# Refining a helical minibinder against pyridoxamine 5'-phosphate oxidase

An aspartate stands out among the valines and phenylalanines on a strand surface of pyridoxamine 5'-phosphate oxidase from Amycolatopsis. This surface, bordered by arginines, is the target of a 63-residue minibinder with two helices. All structures and effects on binding here are a prediction model's plausible guesses, not measurements.

Target: MPMSDSLGLETLDREQCLSLLAGAGLGRVVFTSRAMPAIQPARFALHHGAIVVRTPSQSALFAGVLDSVVAFSVDEFAKDLGAGWFVTVVGRAAEVRDPLVTAELETLPLGCWTGRTDSRYLRIPIESVTGRRILGACSNEALSVIDAPDERSGRVCHS

Starting binder: MTEEEIRQLASQRAEDIMELFRRRLKDDDDDDDDDDDKEKRFKKMKAGLKEAYYLRKIAIARS

Predicted complex (target, then binder):
């Protein structure tokens, strides 16, 4: 057989996946409703080791995924697709109802709001995670994506 | 990346998602012996994911 159709993908461990998730802000809720896949874009952040998604309160997505096992998919690729990564998280989604927690989540730079006064937060614990990175000649596991809108003005984080 | 490589990437991505789903759902109710209906739903979901991620990557490459 010719070369396998492997794309030179490197499998990432959990710590690498969490590190990539921490530097990203847009992903997609992936869920199933009677065998129909649905993919809904959503802003997210990591909060206490879980994915938190901000959605409009009237979203049919929210009603369809609450208390269900869902996936959350995040990727970043160069325009030529020669570098990049994708991470998938699976967990049972639940709504964040504690007002102290939602107040804390509202301070996160989750960006685009859809009406700013009636958002709800979905929490997806990272019960399972897998990730892949394109294994290019110049690939660097610590490489952060630079084409995000929040470039280096916020390098307050730490470590 | 060629169009065929983009399809393979989308296929691998869909497979990863479905494998995580399958494992997680099996842990919740692993005595489910009705694998005809469940398998049909998984196949349809996987096919839809492959198409969605292929179209998304094509759109990214053209923008």
């Amino acid at each position: 057989m010719p070369m396998s159709d492997s794309l030179g993908l490197e499998t990432l461990d959990r710590e690498q996946c969490l590190s990539l998730l921490a530097g990203a802000g847009l992903g997609r809720v992936v869920f199933t409703s009677r065998a129909m896949p649905a993919i809904q874009p959503a802003r997210f952040a990591l909060h206490h080791g879980a994915i938190v998604v901000r959605t409009p309160s009237q979203s049919a997505l929210f009603a369809g995924v609450l208390d269900s096992v869902v996936a959350f998919s995040v990727d970043e690729f160069a325009k030529d697709l020669g570098a990049g990564w994708f991470v998938t998280v699976v967990g049972r989604a639940a709504e964040v109802r504690d007002p102290l927690v939602t107040a804390e989540l509202e301070t996160l730079p989750l960006g685009c709001w859809t009406g700013r006064t009636d958002s709800r937060y979905l929490r997806i614990p990272i019960e399972s995670v897998t990730g892949r990175r394109i294994l290019g000649a110049c690939s660097n596991e610590a490489l952060s994506v630079i084409d995000a809108p929040d470039e280096r003005s916020g390098r307050v984080c730490h470590s | 990346m060629t169009e065929e490589e983009i399809r393979q990437l989308a296929s691998q991505r869909a497979e990863d998602i479905m494998e995580l789903f399958r494992r997680r759902l099996k842990d919740d109710d692993d005595d489910d012996d009705d694998d005809d209906d469940k398998e049909k739903r998984f196949k349809k979901m996987k096919a839809g994911l492959k198409e969605a991620y292929y179209l998304r990557k094509i759109a990214i490459a053209r923008s």

Each design mutates the reference, the best binder so far, and is compared with it. Residues belong to the binder unless marked as the target's.

## 1. Positions 16 and 44

Asp16→Gly with Lys44→Tyr ranks far worse, and no reliable pose emerges. Asp16, in the first helix, forms a salt bridge with target Arg132, while Lys44, in the second, only grazes target Ala35 and Pro37. Glycine removes the charge and tends to loosen helices, making it the likelier culprit.

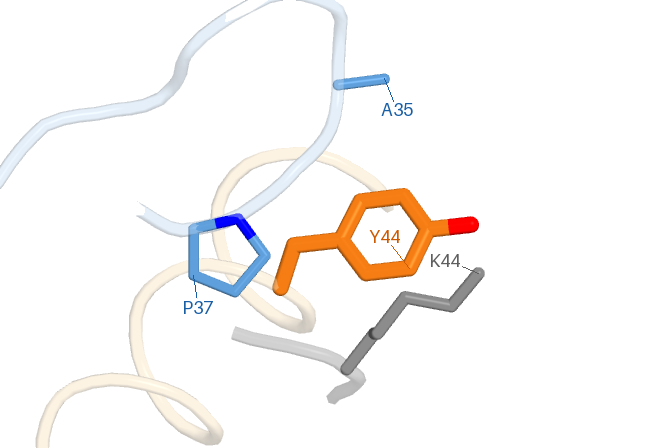
Lys44→Tyr beside target Ala35 and Pro37, with the old side chain gray, the new one orange and the target blue. The close-ups each come from a single predicted structure, whose polar contacts are dashed; the discussion ignores those that don't recur across predictions.

## 2. Positions 16, 49, 56 and 63

Predicted affinity falls steeply with Asp16→Asn, Leu49→Phe, Arg56→Trp and Ser63→Phe. The model cannot place this binder with confidence. Neutral asparagine again forfeits the bridge to target Arg132, but aromatic rings also replace Leu49, on target Val30 and Ile39, and Arg56, on target Arg28. The blame cannot be divided.

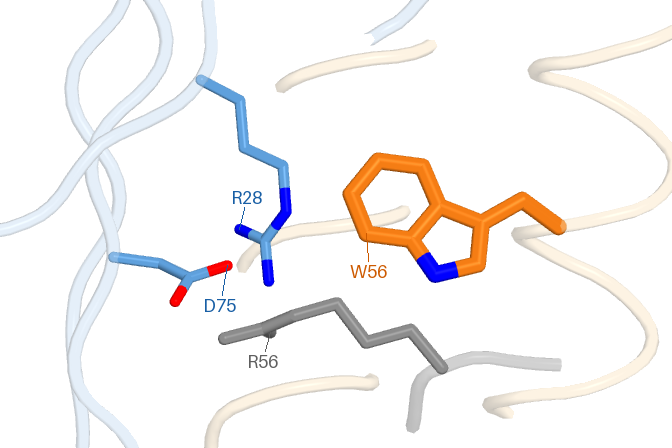
Arg56→Trp near target Arg28 and Asp75, overlaid on the earlier pose.

## 3. Positions 21 and 25

Phe21→Val and Leu25→Pro together rank far worse, leaving the pose uncertain. Phe21 covers target Val69, Val70 and Ala71, and Leu25 also rests on that Val69. Valine has less reach, and proline, lacking a backbone NH, probably disrupts the first helix.

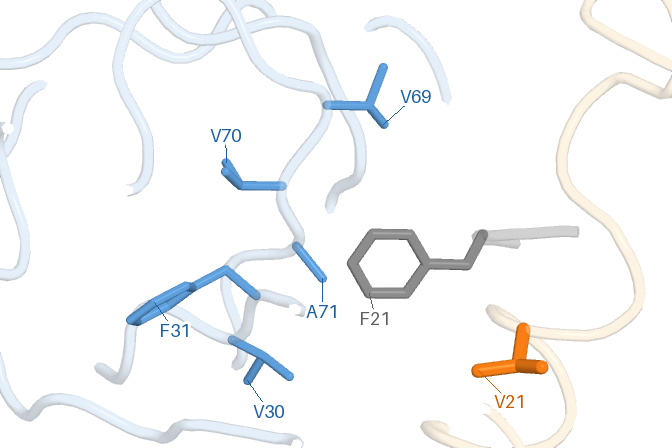
Phe21→Val near target Val30, Val69 and Ala71, overlaid on the earlier pose.

## 4. Positions 1, 13, 28 and 49

The combination of Met1→Gln, Arg13→Ser, Asp28→Trp and Leu49→Tyr ranks far worse, without a dependable binding mode. It removes the salt bridges from Arg13 to target Asp75 and from Asp28 to target Arg92. It also puts polar groups where Met1 meets target Leu81 and Leu49 meets target Val30. Any of these could contribute.

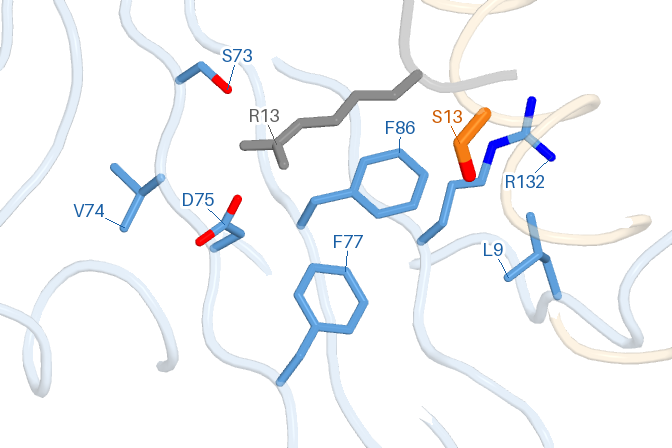
Arg13→Ser near target Ser73, Asp75 and Phe86, overlaid on the earlier pose.

## 5. Positions 20 and 53

With Leu20→Met and Tyr53→Phe, predicted affinity rises, and this design becomes the reference. Met20 keeps leucine's contacts with target Thr88, Val90 and Ser128 through Thr130, and adds target Val89. Phe53 gives up a hydrogen bond to target Ser73, while Ile60 gains packing on target Phe77 and Leu81. Flexible methionine may fit the strands better, though neither mutation is tested alone.

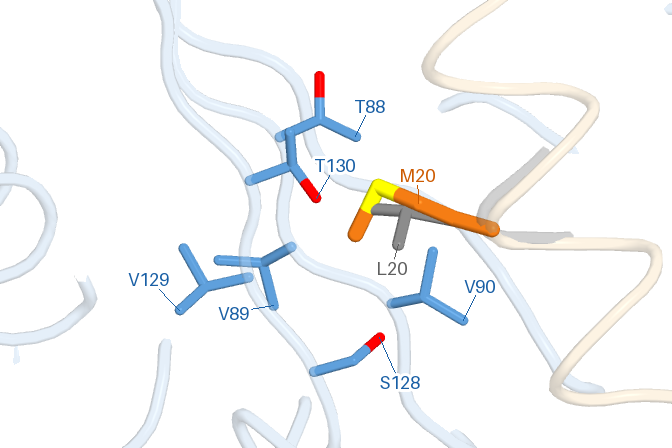
Leu20→Met against target Thr88, Val89, Val90 and Ser128 through Thr130.

## 6. Position 56

Arg56→Tyr ranks worse. Arginine lies near the like-charged target Arg28 but forms a salt bridge with target Asp75. Tyrosine keeps only the packing on that Arg28, and Ile60 loses target Phe77 and Leu81. Those losses apparently outweigh any relief from repulsion.

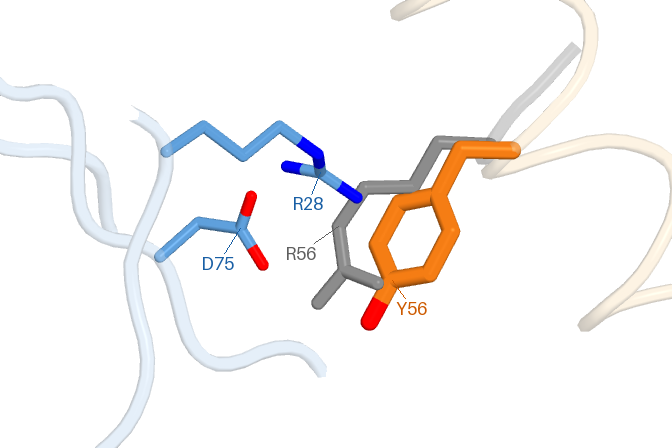
Arg56→Tyr beside target Arg28 and Asp75.

## 7. Position 49

Leu49→Glu alone sends predicted affinity sharply down, and no convincing pose remains. Leucine packs from the second helix onto target Val30 and Ile39. A carboxylate there would probably shed water without finding a partner, suggesting that this patch needs a hydrophobic side chain.

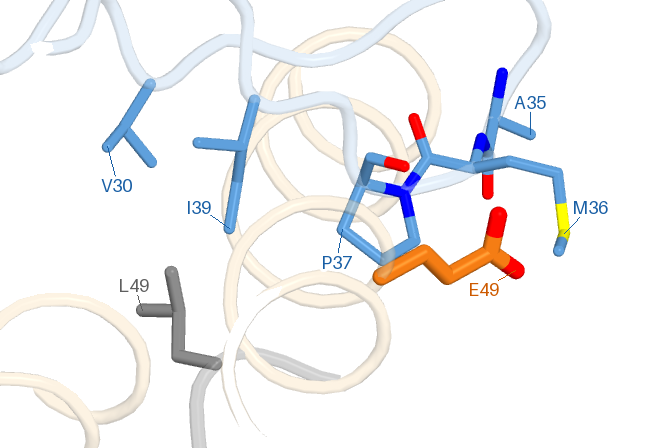
Leu49→Glu near target Val30 and Ile39, overlaid on the earlier pose.

## 8. Positions 12 and 45

Gln12→Val plus Met45→Pro ranks far worse, with no trustworthy placement. Gln12 lies against target Leu9 and Arg132, and Met45 against target Pro37. Both replacements are shorter and less suited to a helix, so the damage may involve the binder's fold as well as its contacts.

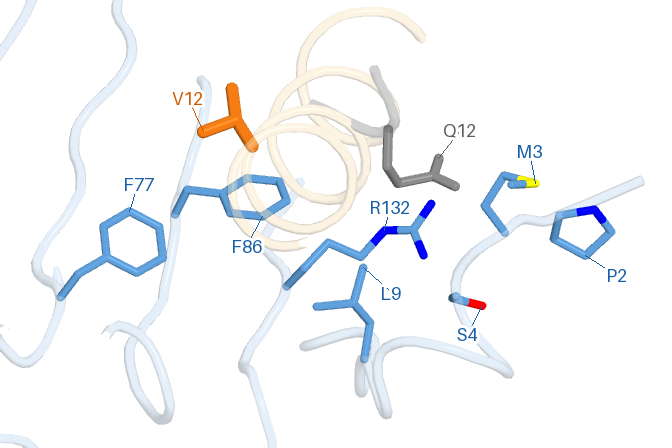
Gln12→Val near target Leu9, Phe86 and Arg132, overlaid on the earlier pose.

## 9. Position 61

Ala61→Met leaves predicted affinity about level, so the reference stays. Alanine, late in the second helix, packs on target Leu81, whereas methionine only brushes it and target Lys79. Lys57 gains a salt bridge to target Asp75, but Ile60 loses its packing, and these shifts may cancel.

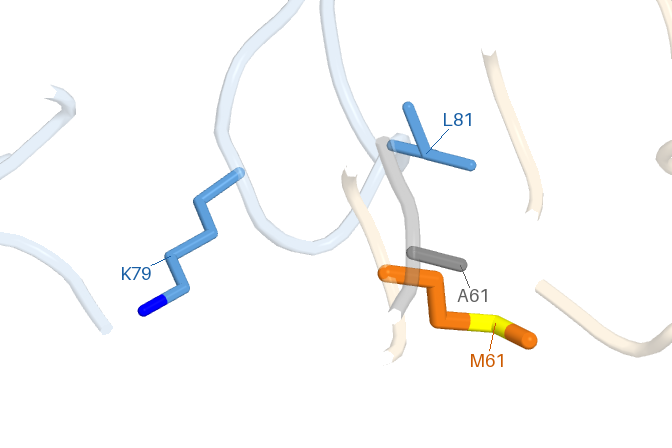
Ala61→Met beside target Lys79 and Leu81.

## 10. Position 20

Met20→Ile ranks far worse. Isoleucine retains target Val90 and Ser128 through Thr130 but loses target Thr88 and Val89, and Phe21 comes off target Ala71. Leucine and methionine both reach that Thr88, so isoleucine's branching next to the backbone is a plausible cause.

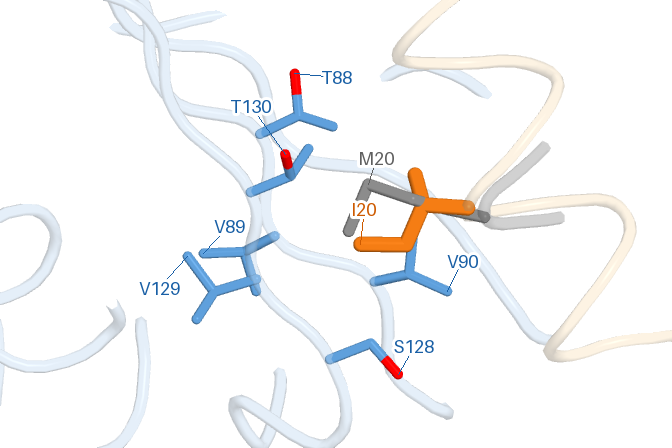
Met20→Ile against target Thr88, Val89, Val90 and Ser128 through Thr130.

## 11. Position 13

Predicted affinity rises greatly with Arg13→Gln, which is carried forward. Glutamine keeps the hydrogen bond to target Ser73 and the packing on target Phe86, and replaces the salt bridge to target Asp75 with a hydrogen bond. A compact, neutral amide may be easier to bury here, especially as Arg56 already offers that aspartate a positive charge.

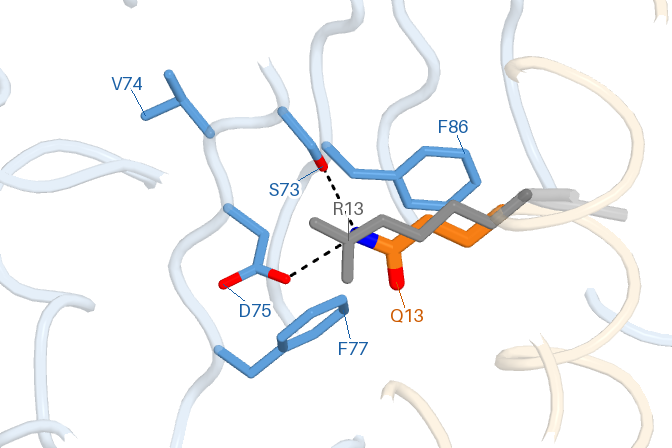
Arg13→Gln beside target Ser73, Asp75 and Phe86.

## 12. Positions 24 and 28

Arg24→Leu with Asp28→Tyr ranks worse. Leucine preserves the packing on target Val69 and Val90 but cannot bridge to target Glu127. Tyrosine hardly reaches target Arg92, the aspartate's former partner. Charge pairing seems useful at this end of the first helix.

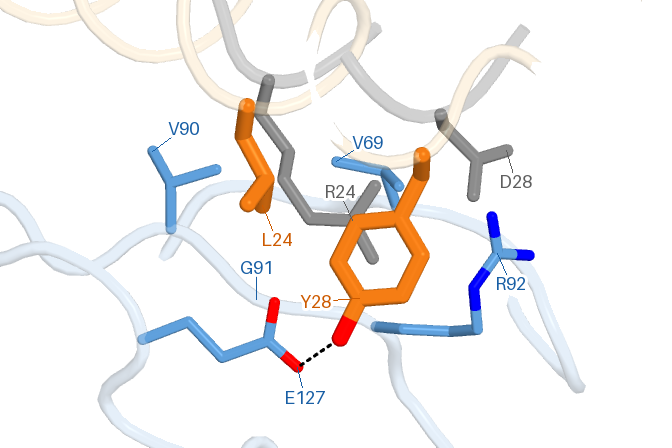
Arg24→Leu and Asp28→Tyr near target Val69, Val90, Arg92 and Glu127.

## 13. Positions 19, 21, 48 and 57

Glu19→Arg, Phe21→Met, Gly48→Val and Lys57→Leu rank better together and form the new reference. Met21 keeps target Val69 and Val70, trading target Val30 for Ala71 and Val90. Val48 reaches target Pro37, where glycine had no steady contact, and Leu57 takes over lysine's packing on target Phe77 and Leu81. Better hydrophobic coverage may explain the gain. Arg19 lands near the like-charged target Arg132 and may just be tolerated.

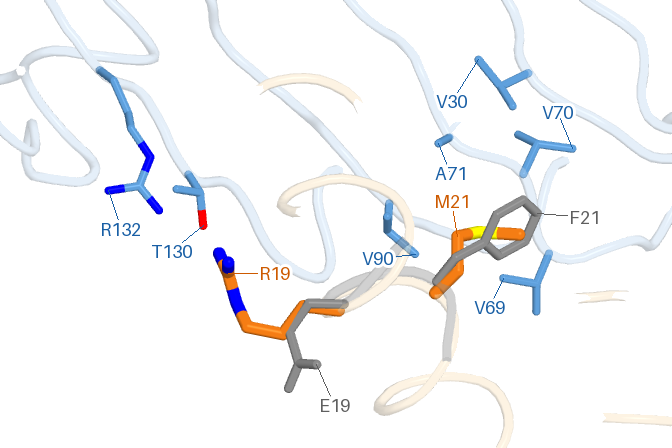
Phe21→Met and Glu19→Arg near target Val69, Ala71, Val90 and Arg132.

## 14. Positions 21, 44, 48 and 49

The ranking barely moves with Met21→Val, Lys44→Phe, Val48→Gly and Leu49→Trp, and none is kept. Val21 loses target Val70 and Ala71, Gly48 scarcely meets target Pro37, and Gln13 loses its hydrogen bond to target Asp75. In return, Phe44 adds target Met36, while Trp49 extends leucine's packing to target Phe31 and Pro37 and hydrogen-bonds to that Phe31's backbone. Position 49 can evidently hold a large ring in this setting.

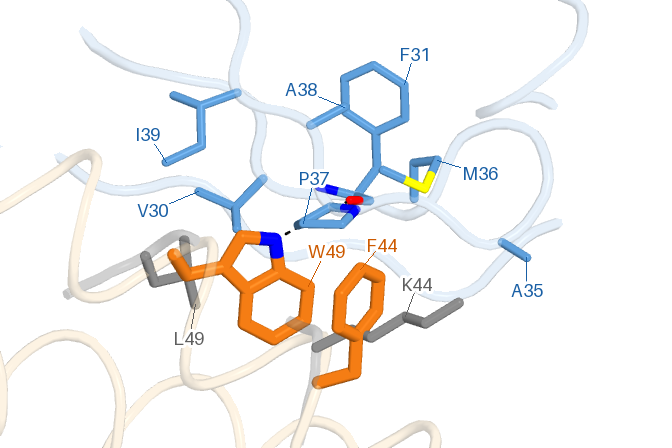
Leu49→Trp and Lys44→Phe near target Val30, Phe31, Met36, Pro37 and Ile39.

## 15. Positions 11 and 56

Ser11→Ala with Arg56→Tyr ranks about the same, and the reference holds. Neither residue at position 11 has a steady target contact. Unlike in design 6, Tyr56 replaces the salt bridge with a hydrogen bond to target Asp75 and also packs on target Phe77. This may explain why the same mutation fares differently among new neighbours.

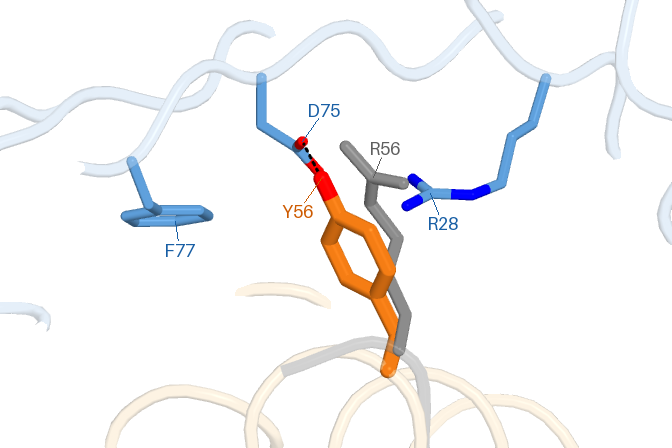
Arg56→Tyr beside target Arg28, Asp75 and Phe77.

## 16. Positions 13 and 24

Gln13→Asp and Arg24→Val bring a large fall in predicted affinity. Asp13 still packs on target Phe86, but puts a negative charge beside target Asp75 in place of a hydrogen bond. Val24 keeps target Val69 and Val90 while losing the bridge to target Glu127. Both changes probably hurt.

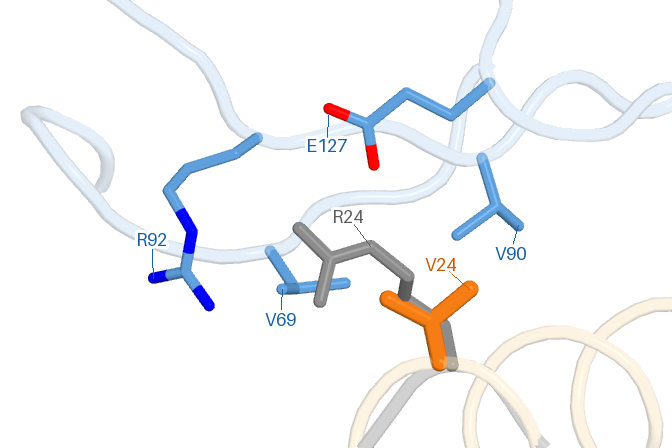
Arg24→Val near target Val69, Val90, Arg92 and Glu127.

## The resulting binder

Design 13 is the best overall, ranking far better than the start with a confidently predicted interface. It carries Arg13→Gln, Glu19→Arg, Leu20→Met, Phe21→Met, Gly48→Val, Tyr53→Phe and Lys57→Leu.

Final binder: MTEEEIRQLASQQAEDIMRMMRRRLKDDDDDDDDDDDKEKRFKKMKAVLKEAFYLRLIAIARS

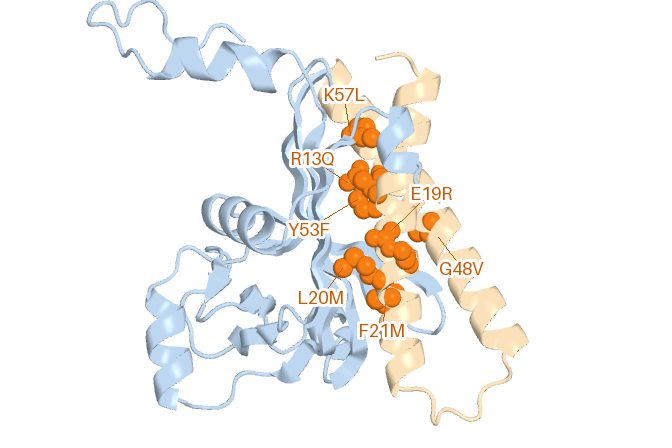
The final complex, with the target pale blue, the binder pale orange and side chains that differ from the start as orange spheres.

## What this target wants

The predictions favor a neutral hydrogen-bonding side chain, glutamine, at position 13 facing target Asp75, and methionine at position 20 across target Thr88 to Val90. They favor hydrophobic residues at 49 on target Val30 and Ile39 and, on evidence from combined mutations, at 21, 48 and 57.

Around this core, the best predicted design pairs Asp16 with target Arg132, Arg24 with target Glu127, Asp28 with target Arg92, and Arg56 with target Asp75. Tyrosine at 56 holds level only where it also engages that aspartate.

The clearest things to avoid, by prediction, are isoleucine at 20 and glutamate at 49. Designs with aspartate at 13, proline within a helix, or no charge at 16, 24 or 28 also rank worse, though always alongside other mutations.